The site on this BRCT domain, from the DNA ligase of Phocaeicola vulgatus, poses a mixed chemical problem. Much of it is loop, with backbone groups that need hydrogen-bond partners once water is displaced and only modest nonpolar surface. The neighbouring helices carry charges of both signs, and a helical minibinder of 79 residues has to fit against all of this.

Target: EHTDKLAGKSIVISGVFAHHSRDEYKELIEKHGGKNVGSISSKTSFILAGDNMGPSKLEKAQKLGVTIVSEEEFLQMIE

Starting binder: SRIAEINRATQAILTYLRIKYVRLFLQAKAEAKASGKTTEEELSAKEEGIDAERQKEVEAPNKVRLRLVAEEEARLANQ

Predicted complex (target, then binder):
């Protein structure tokens, strides 16, 4: 049920998703030992990006070199 | 199918919101440039605010879609 697959990861959520709401993804992140953070910084491990990801977050991710992870890639991480 | 109709209606709303918020981001950048007095930090803060508004607006129709799809799937499972 709870795991440590995302232990030590700080994850920004942006956009909308096919399988879960933003709140459900926040819960999944926490269930697997990660932390949902609201702003991108040098401490951000990756962005969980759905459809309609914010342009401002995209620009910051590119400037800071923060990895963008798709919904399907994220679900595979916590499989 | 009803699920296809739900998805098409949702996509129309999300497409409208994508266009709306691209215009707002471009407008914020243009106003900052025209002003000549806006710092990078002030523009970034404005863009984060616009992004927060965008995220609220895109989340609501997607939550409705998730609920309606789940309800339709349950109805079909009972036929």
């Amino acid at each position: 049920e709870h795991t440590d697959k995302l232990a030590g990861k700080s994850i920004v959520i942006s956009g909308v998703f096919a399988h879960h709401s933003r709140d459900e993804y926040k819960e999944l992140i926490e269930k697997h030992g990660g932390k949902n953070v609201g702003s991108i910084s040098s401490k951000t491990s990756f962005i969980l990006a759905g459809d309609n990801m914010g342009p401002s977050k995209l620009e910051k991710a590119q400037k800071l070199g923060v990895t963008i992870v798709s919904e399907e890639e994220f679900l595979q991480m916590i499989e | 199918s009803r699920i296809a109709e739900i998805n098409r209606a949702t996509q129309a709303i999300l497409t409208y919101l994508r266009i709306k918020y691209v215009r707002l981001f471009l407008q914020a950048k243009a106003e900052a440039k025209a002003s000549g007095k806006t710092t990078e930090e002030e523009l970034s803060a404005k863009e984060e605010g616009i992004d927060a508004e965008r995220q609220k607006e895109v989340e609501a129709p997607n939550k409705v879609r998730l609920r309606l799809v789940a309800e339709e799937e349950a109805r079909l499972a009972n036929q």

Every structure and outcome here is computed, and no experiment backs the judgements about binding.

The binder's second helix supplies most of the interface, running from target K60 and K57, past target N52, to the loop from G15 to S21. From its first helix, F25 rests on target P55 and S56, and K29 pairs with target E59. Each mutant is compared with the baseline, the best design so far.

## Mutant 1: E47L and L66M

With E47L and L66M, computed binding goes down sharply. In the baseline, binder E47 sits near the like charge of target E59, and binder L66 lies against target H20 and S21. Removing a repulsion sounds helpful, but the mutant cannot be placed reliably on the target, so its contacts offer no explanation.

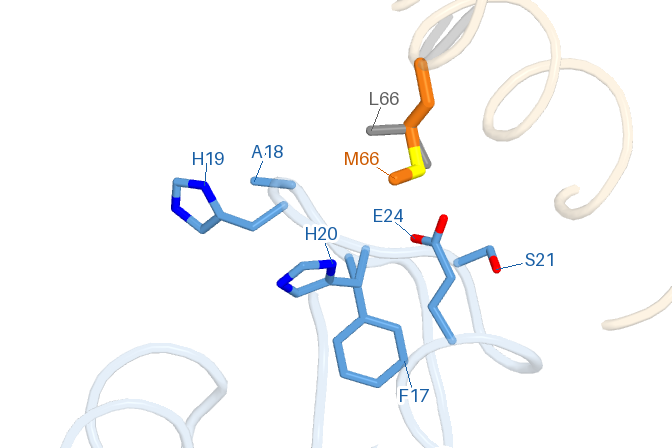
L66M beside target F17 to S21, with the old side chain in gray, the new one in orange and target residues in blue. Only one of the repeated predictions is pictured each time, with dashes for its possible hydrogen bonds; only those that persist from model to model count as bonds in the text.

## Mutant 2: L14D and E59L

The binder mutations L14D and E59L come out far behind in the prediction. L14, on the first helix, grazes target V16 and N52, while binder E59 leans on target R22 and hydrogen-bonds to its backbone. No dependable complex emerges. A charge beside valine and the loss of a polar partner for R22 are both plausible costs.

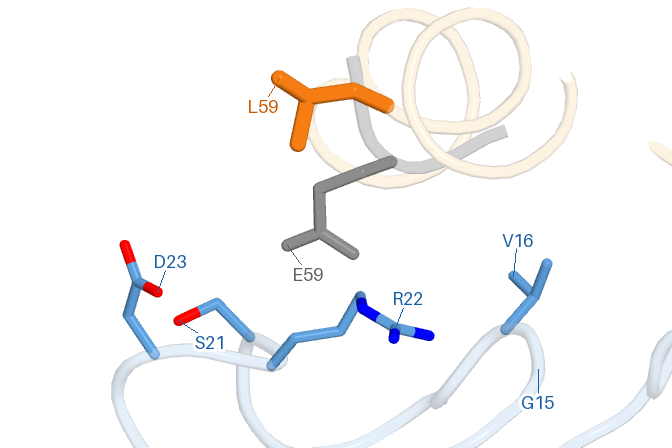
Binder E59L with target S21, R22 and D23.

## Mutant 3: R18N and Q55Y

Combining R18N with Q55Y is predicted to impair binding severely. Binder R18 only brushes target N52, whereas binder Q55 hydrogen-bonds to the backbone of target G15 and touches R22. A tyrosine ring may not fit where that amide does, but the mutant's placement is uncertain and neither mutation is isolated.

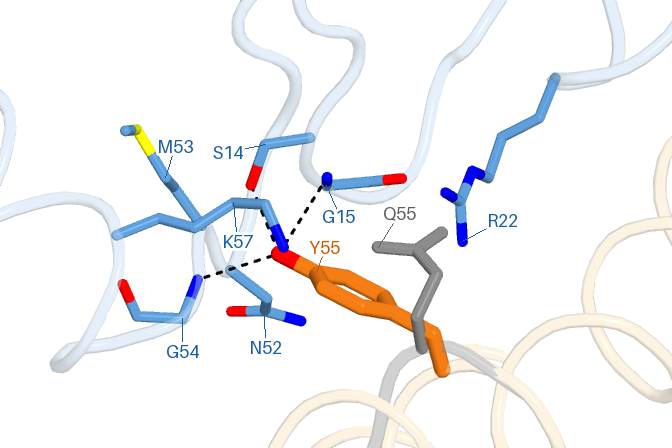
Q55Y among target S14, G15, R22 and K57.

## Mutant 4: L14T and D51Y

The modelled interaction gets much weaker with L14T and D51Y. Binder D51 forms a salt bridge with target K57 that tyrosine cannot replace, and threonine shortens the side chain near target V16. The lost charge pair is a reasonable suspect, though there is no trustworthy complex to confirm it.

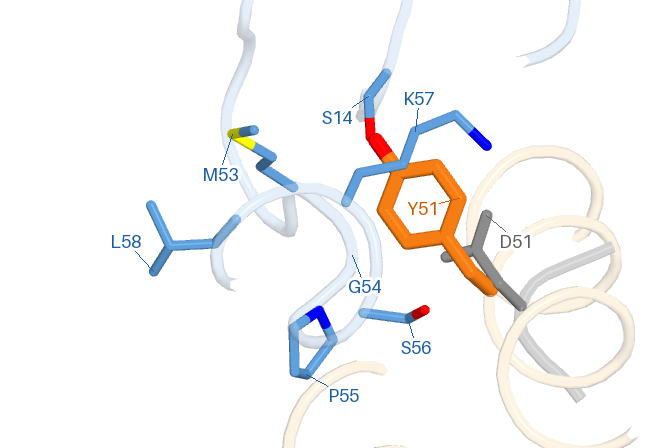
Binder D51Y, overlaid on the baseline pose, with target G54, S56 and K57.

## Mutant 5: E47L and I50L

E47L, now paired with I50L, comes out behind in the prediction. Neither new leucine keeps hold of the target, and binder I50 has no lasting contact to begin with. The like charge near target E59 is gone and binder Q55 settles against target G15, so the contacts do not explain the decline.

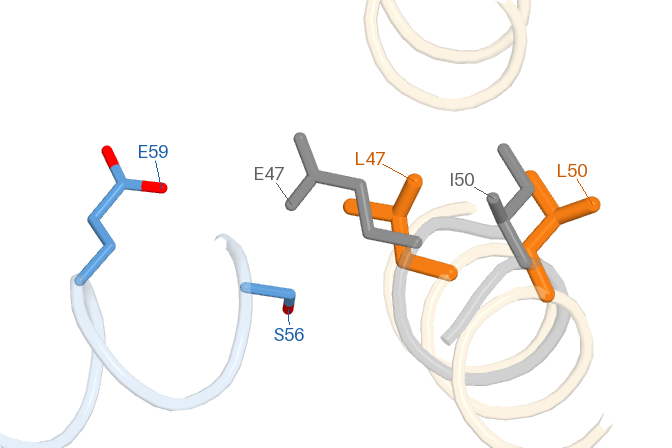
E47L and I50L with target S56 and E59.

## Mutant 6: E48D

With E48D alone, computed binding goes up. Glutamate and aspartate at this second-helix position both form a salt bridge with target K60. Being one methylene shorter, aspartate may suit the spacing in this particular design, although the partner is unchanged. E48D enters the baseline.

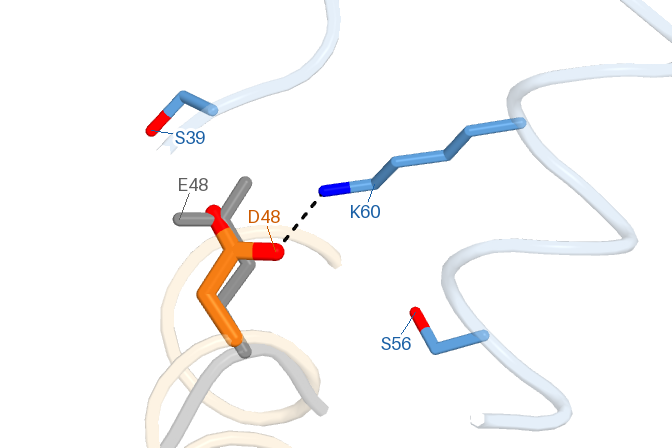
E48D with target S39, S56 and K60.

## Mutant 7: L66M

On its own, L66M is predicted to impair binding. In the current baseline the leucine covers target H19, H20 and S21. Methionine reaches only H20, and binder E59 also loses its hydrogen bond to the backbone of target R22. Branched leucine seems to fill this stretch of loop better than a flexible, unbranched chain.

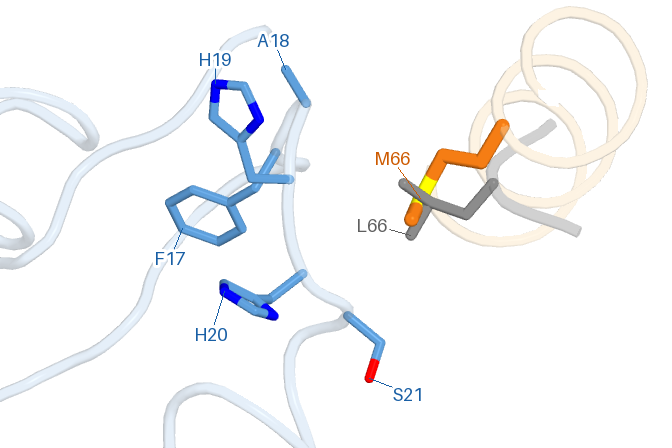
L66M against target H19, H20 and S21.

## Mutant 8: R54V

R54V makes the modelled interaction much weaker. The arginine, midway along the second helix, hydrogen-bonds to the backbone of target N52 and rests on target G54. Valine touches target V16 instead, and the binder sits differently. A polar link to N52 probably helps set the helix's position, and a valine side chain cannot supply one.

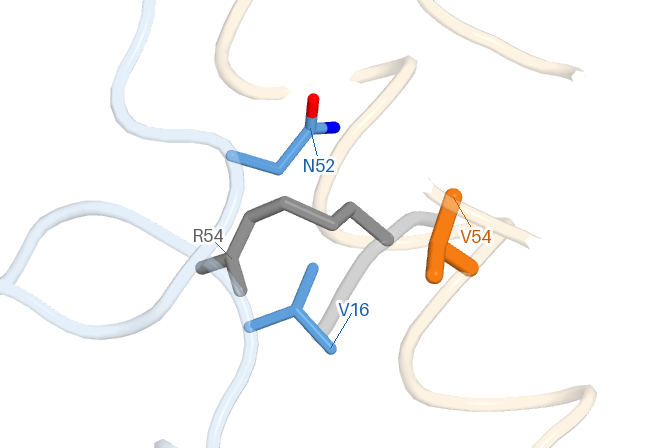
R54V with target V16 and N52, the baseline binder superposed on the mutant's pose.

## Mutant 9: Q11R and V58L

Q11R with V58L comes out ahead in the prediction. Binder L58 keeps valine's contact with target V16 and extends to N52. Binder Q11 skims target D51, while R11 finds no stable partner. Elsewhere, binder R54 shifts from target G54 to P55, and binder E59 gives up its hydrogen bond to target R22. Leucine's extra reach is the likelier benefit, but the pair is not separated. Both mutations join E48D in the baseline.

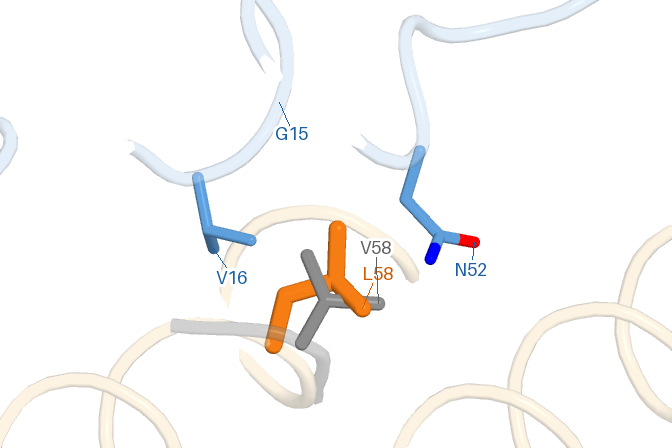
V58L with target G15, V16 and N52.

## Mutant 10: E47Q and R65Y

Computed binding goes down steeply with E47Q and R65Y. Glutamine neutralizes the charge near target E59, while tyrosine replaces an arginine that hydrogen-bonds to the backbone of target F17 and A18. A guanidinium can span neighbouring carbonyls as a phenol cannot. That may be the cost, although the mutant finds no convincing placement.

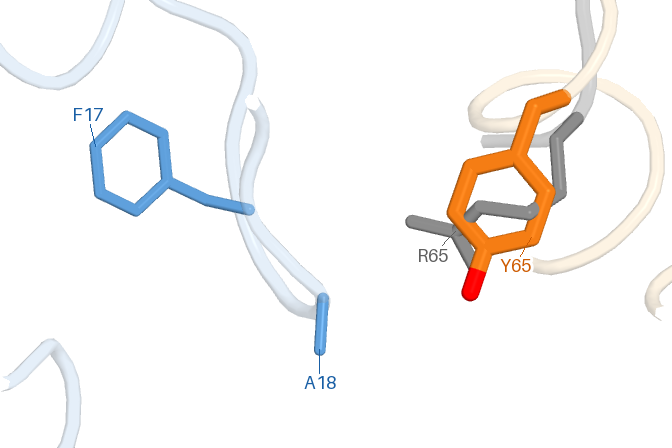
R65Y, overlaid on the baseline pose, with target F17 and A18.

## Mutant 11: R54Q and L66M

R54Q together with L66M falls far behind in the prediction. The binder repositions, with Q54 hydrogen-bonding to target N52 and touching V16, in place of arginine's links to the N52 backbone and P55. Binder M66 lets go of target H19 to S21. Since L66M is unfavorable alone, this says little about the glutamine itself.

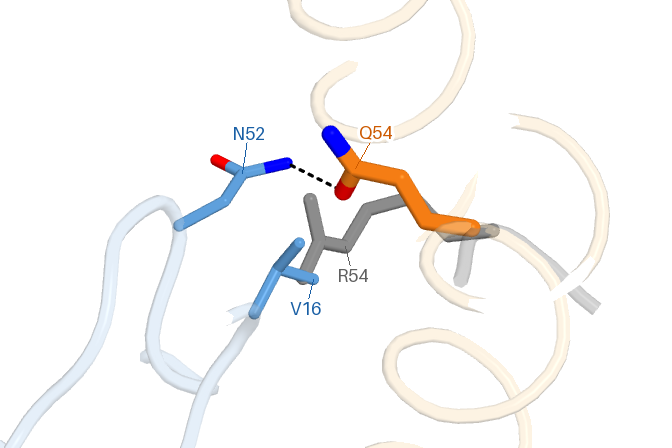
R54Q with target V16 and N52, the baseline binder superposed on the mutant's pose.

## Mutant 12: K29R and E47D

K29R and E47D are predicted to impair binding greatly. Both conserve charge: binder R29 still pairs with target E59, and binder D47 still sits near that same acid. Binder R54 loses touch with target P55, but this hardly accounts for so large a drop.

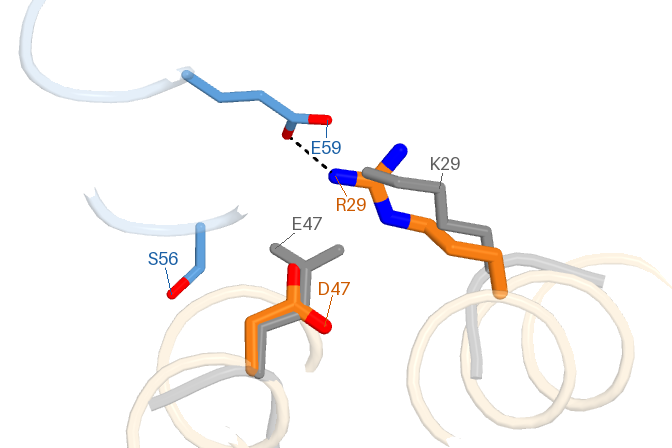
K29R and E47D with target S56 and E59.

## Mutant 13: E41K and Q55D

With E41K and Q55D, the modelled interaction gets far weaker. Binder position 41 has no persistent contact either way. D55 gains salt bridges to target R22 and K57 but abandons G15. Binder D51 loses its own bridge to K57, while it and D48 pick up hydrogen bonds to target S56. The new acid may divert K57 from its partner, and the added contacts apparently do not compensate.

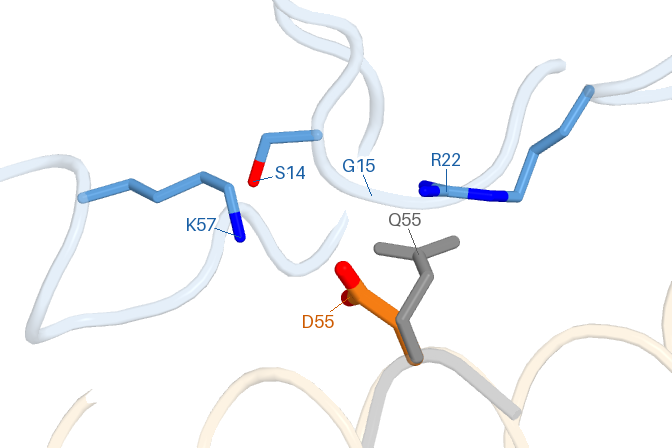
Q55D among target G15, R22 and K57.

## Mutant 14: T39S and R54Q

Pairing T39S with R54Q sends computed binding sharply down. Binder position 39 lies in a loop and holds no target residue before or after. Q54 again hydrogen-bonds to target N52 and touches V16 in an altered pose. Losing the bond to the N52 backbone is the likelier cause, though T39S cannot be excluded.

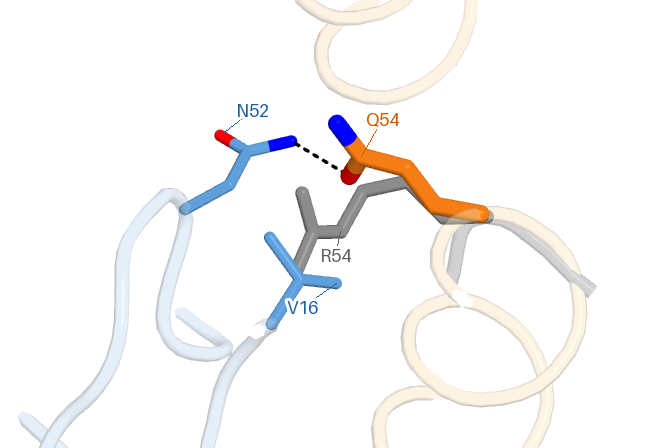
R54Q beside target V16 and N52, with the baseline binder fitted onto the mutant's pose.

## Mutant 15: D48E and R54Q

D48E with R54Q is predicted to improve binding. The restored E48 keeps the salt bridge to target K60. This time Q54 lies against target N52 and hydrogen-bonds to both its backbone and its side chain. The first helix engages further, with L14 meeting target V16 and bonding to N52 through its own backbone, and F25 reaching target E59. In exchange, binder E59, N62 and K63 lose contacts with target R22, F17 and D23, respectively.

Aspartate is preferred at 48 in an R54 design, yet the earlier Q54 mutants, both carrying D48, fare badly. The positions may be coupled, with the longer acid allowing a pose in which glutamine reaches the N52 backbone. Both mutations are carried forward.

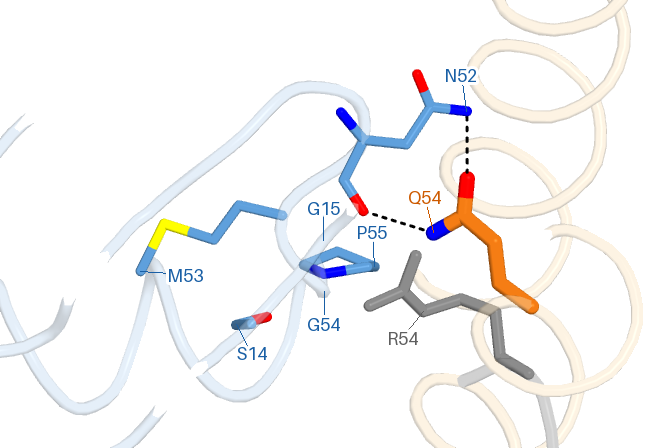
R54Q with target N52, M53, G54 and P55.

## Mutant 16: Q54A and Q55D

Q54A and Q55D come out behind in the prediction. Alanine gives up the hold on target N52, and aspartate again trades target G15 for a salt bridge with R22. Binder N62 regains its hydrogen bond to the backbone of target F17, but these gains seem not to repay the loss of the two amides. The baseline stays.

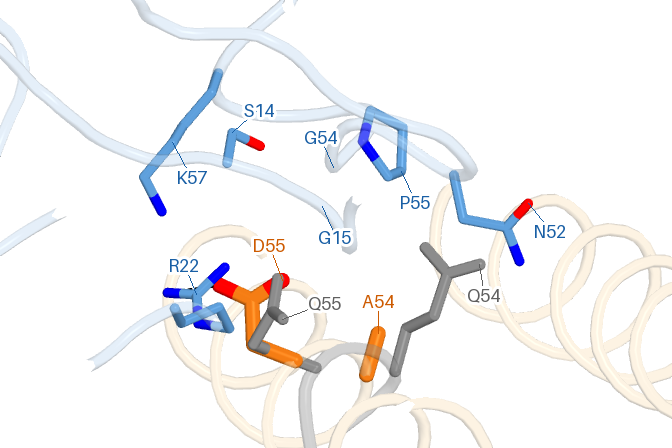
Q54A and Q55D with target G15, R22 and N52.

## What the target asks of a binder

The best design is mutant 15, which differs from the start by Q11R, R54Q and V58L. Its predicted binding is far better than the starting binder's, and its interface is modelled with confidence.

Final binder: SRIAEINRATRAILTYLRIKYVRLFLQAKAEAKASGKTTEEELSAKEEGIDAEQQKELEAPNKVRLRLVAEEEARLANQ

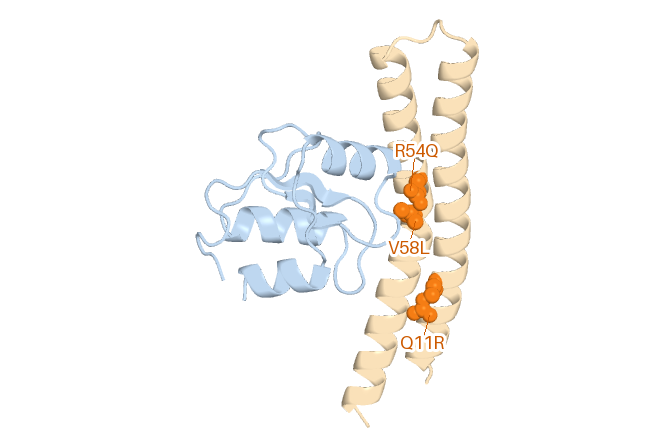
The final complex, with the target in pale blue, the binder in pale orange and the side chains changed by Q11R, R54Q and V58L as orange spheres.

The predictions favor polar side chains that reach the backbone of the target's loops: binder Q54 at N52, Q55 at G15, and R65 at F17 and A18. At 54, arginine also makes that link, while glutamine is favored here only alongside E48. Leucines suit the nearby surface, with binder L14 and L58 on target V16 and L66 across H19 to S21, and the ring of binder F25 covers target P55 and S56. The charged helix calls for complementary partners, namely acids at binder 48 and 51 for target K60 and K57, and lysine at 29 for target E59.

The predictions disfavor valine at 54 and methionine at 66. Less certainly, since they occur only in paired mutations, they disfavor aspartate at 55 and tyrosine at 51, 55 or 65. No mutant that removes the like charge at binder 47 comes out ahead, and neither does one that trades the G15 backbone bond for a salt bridge.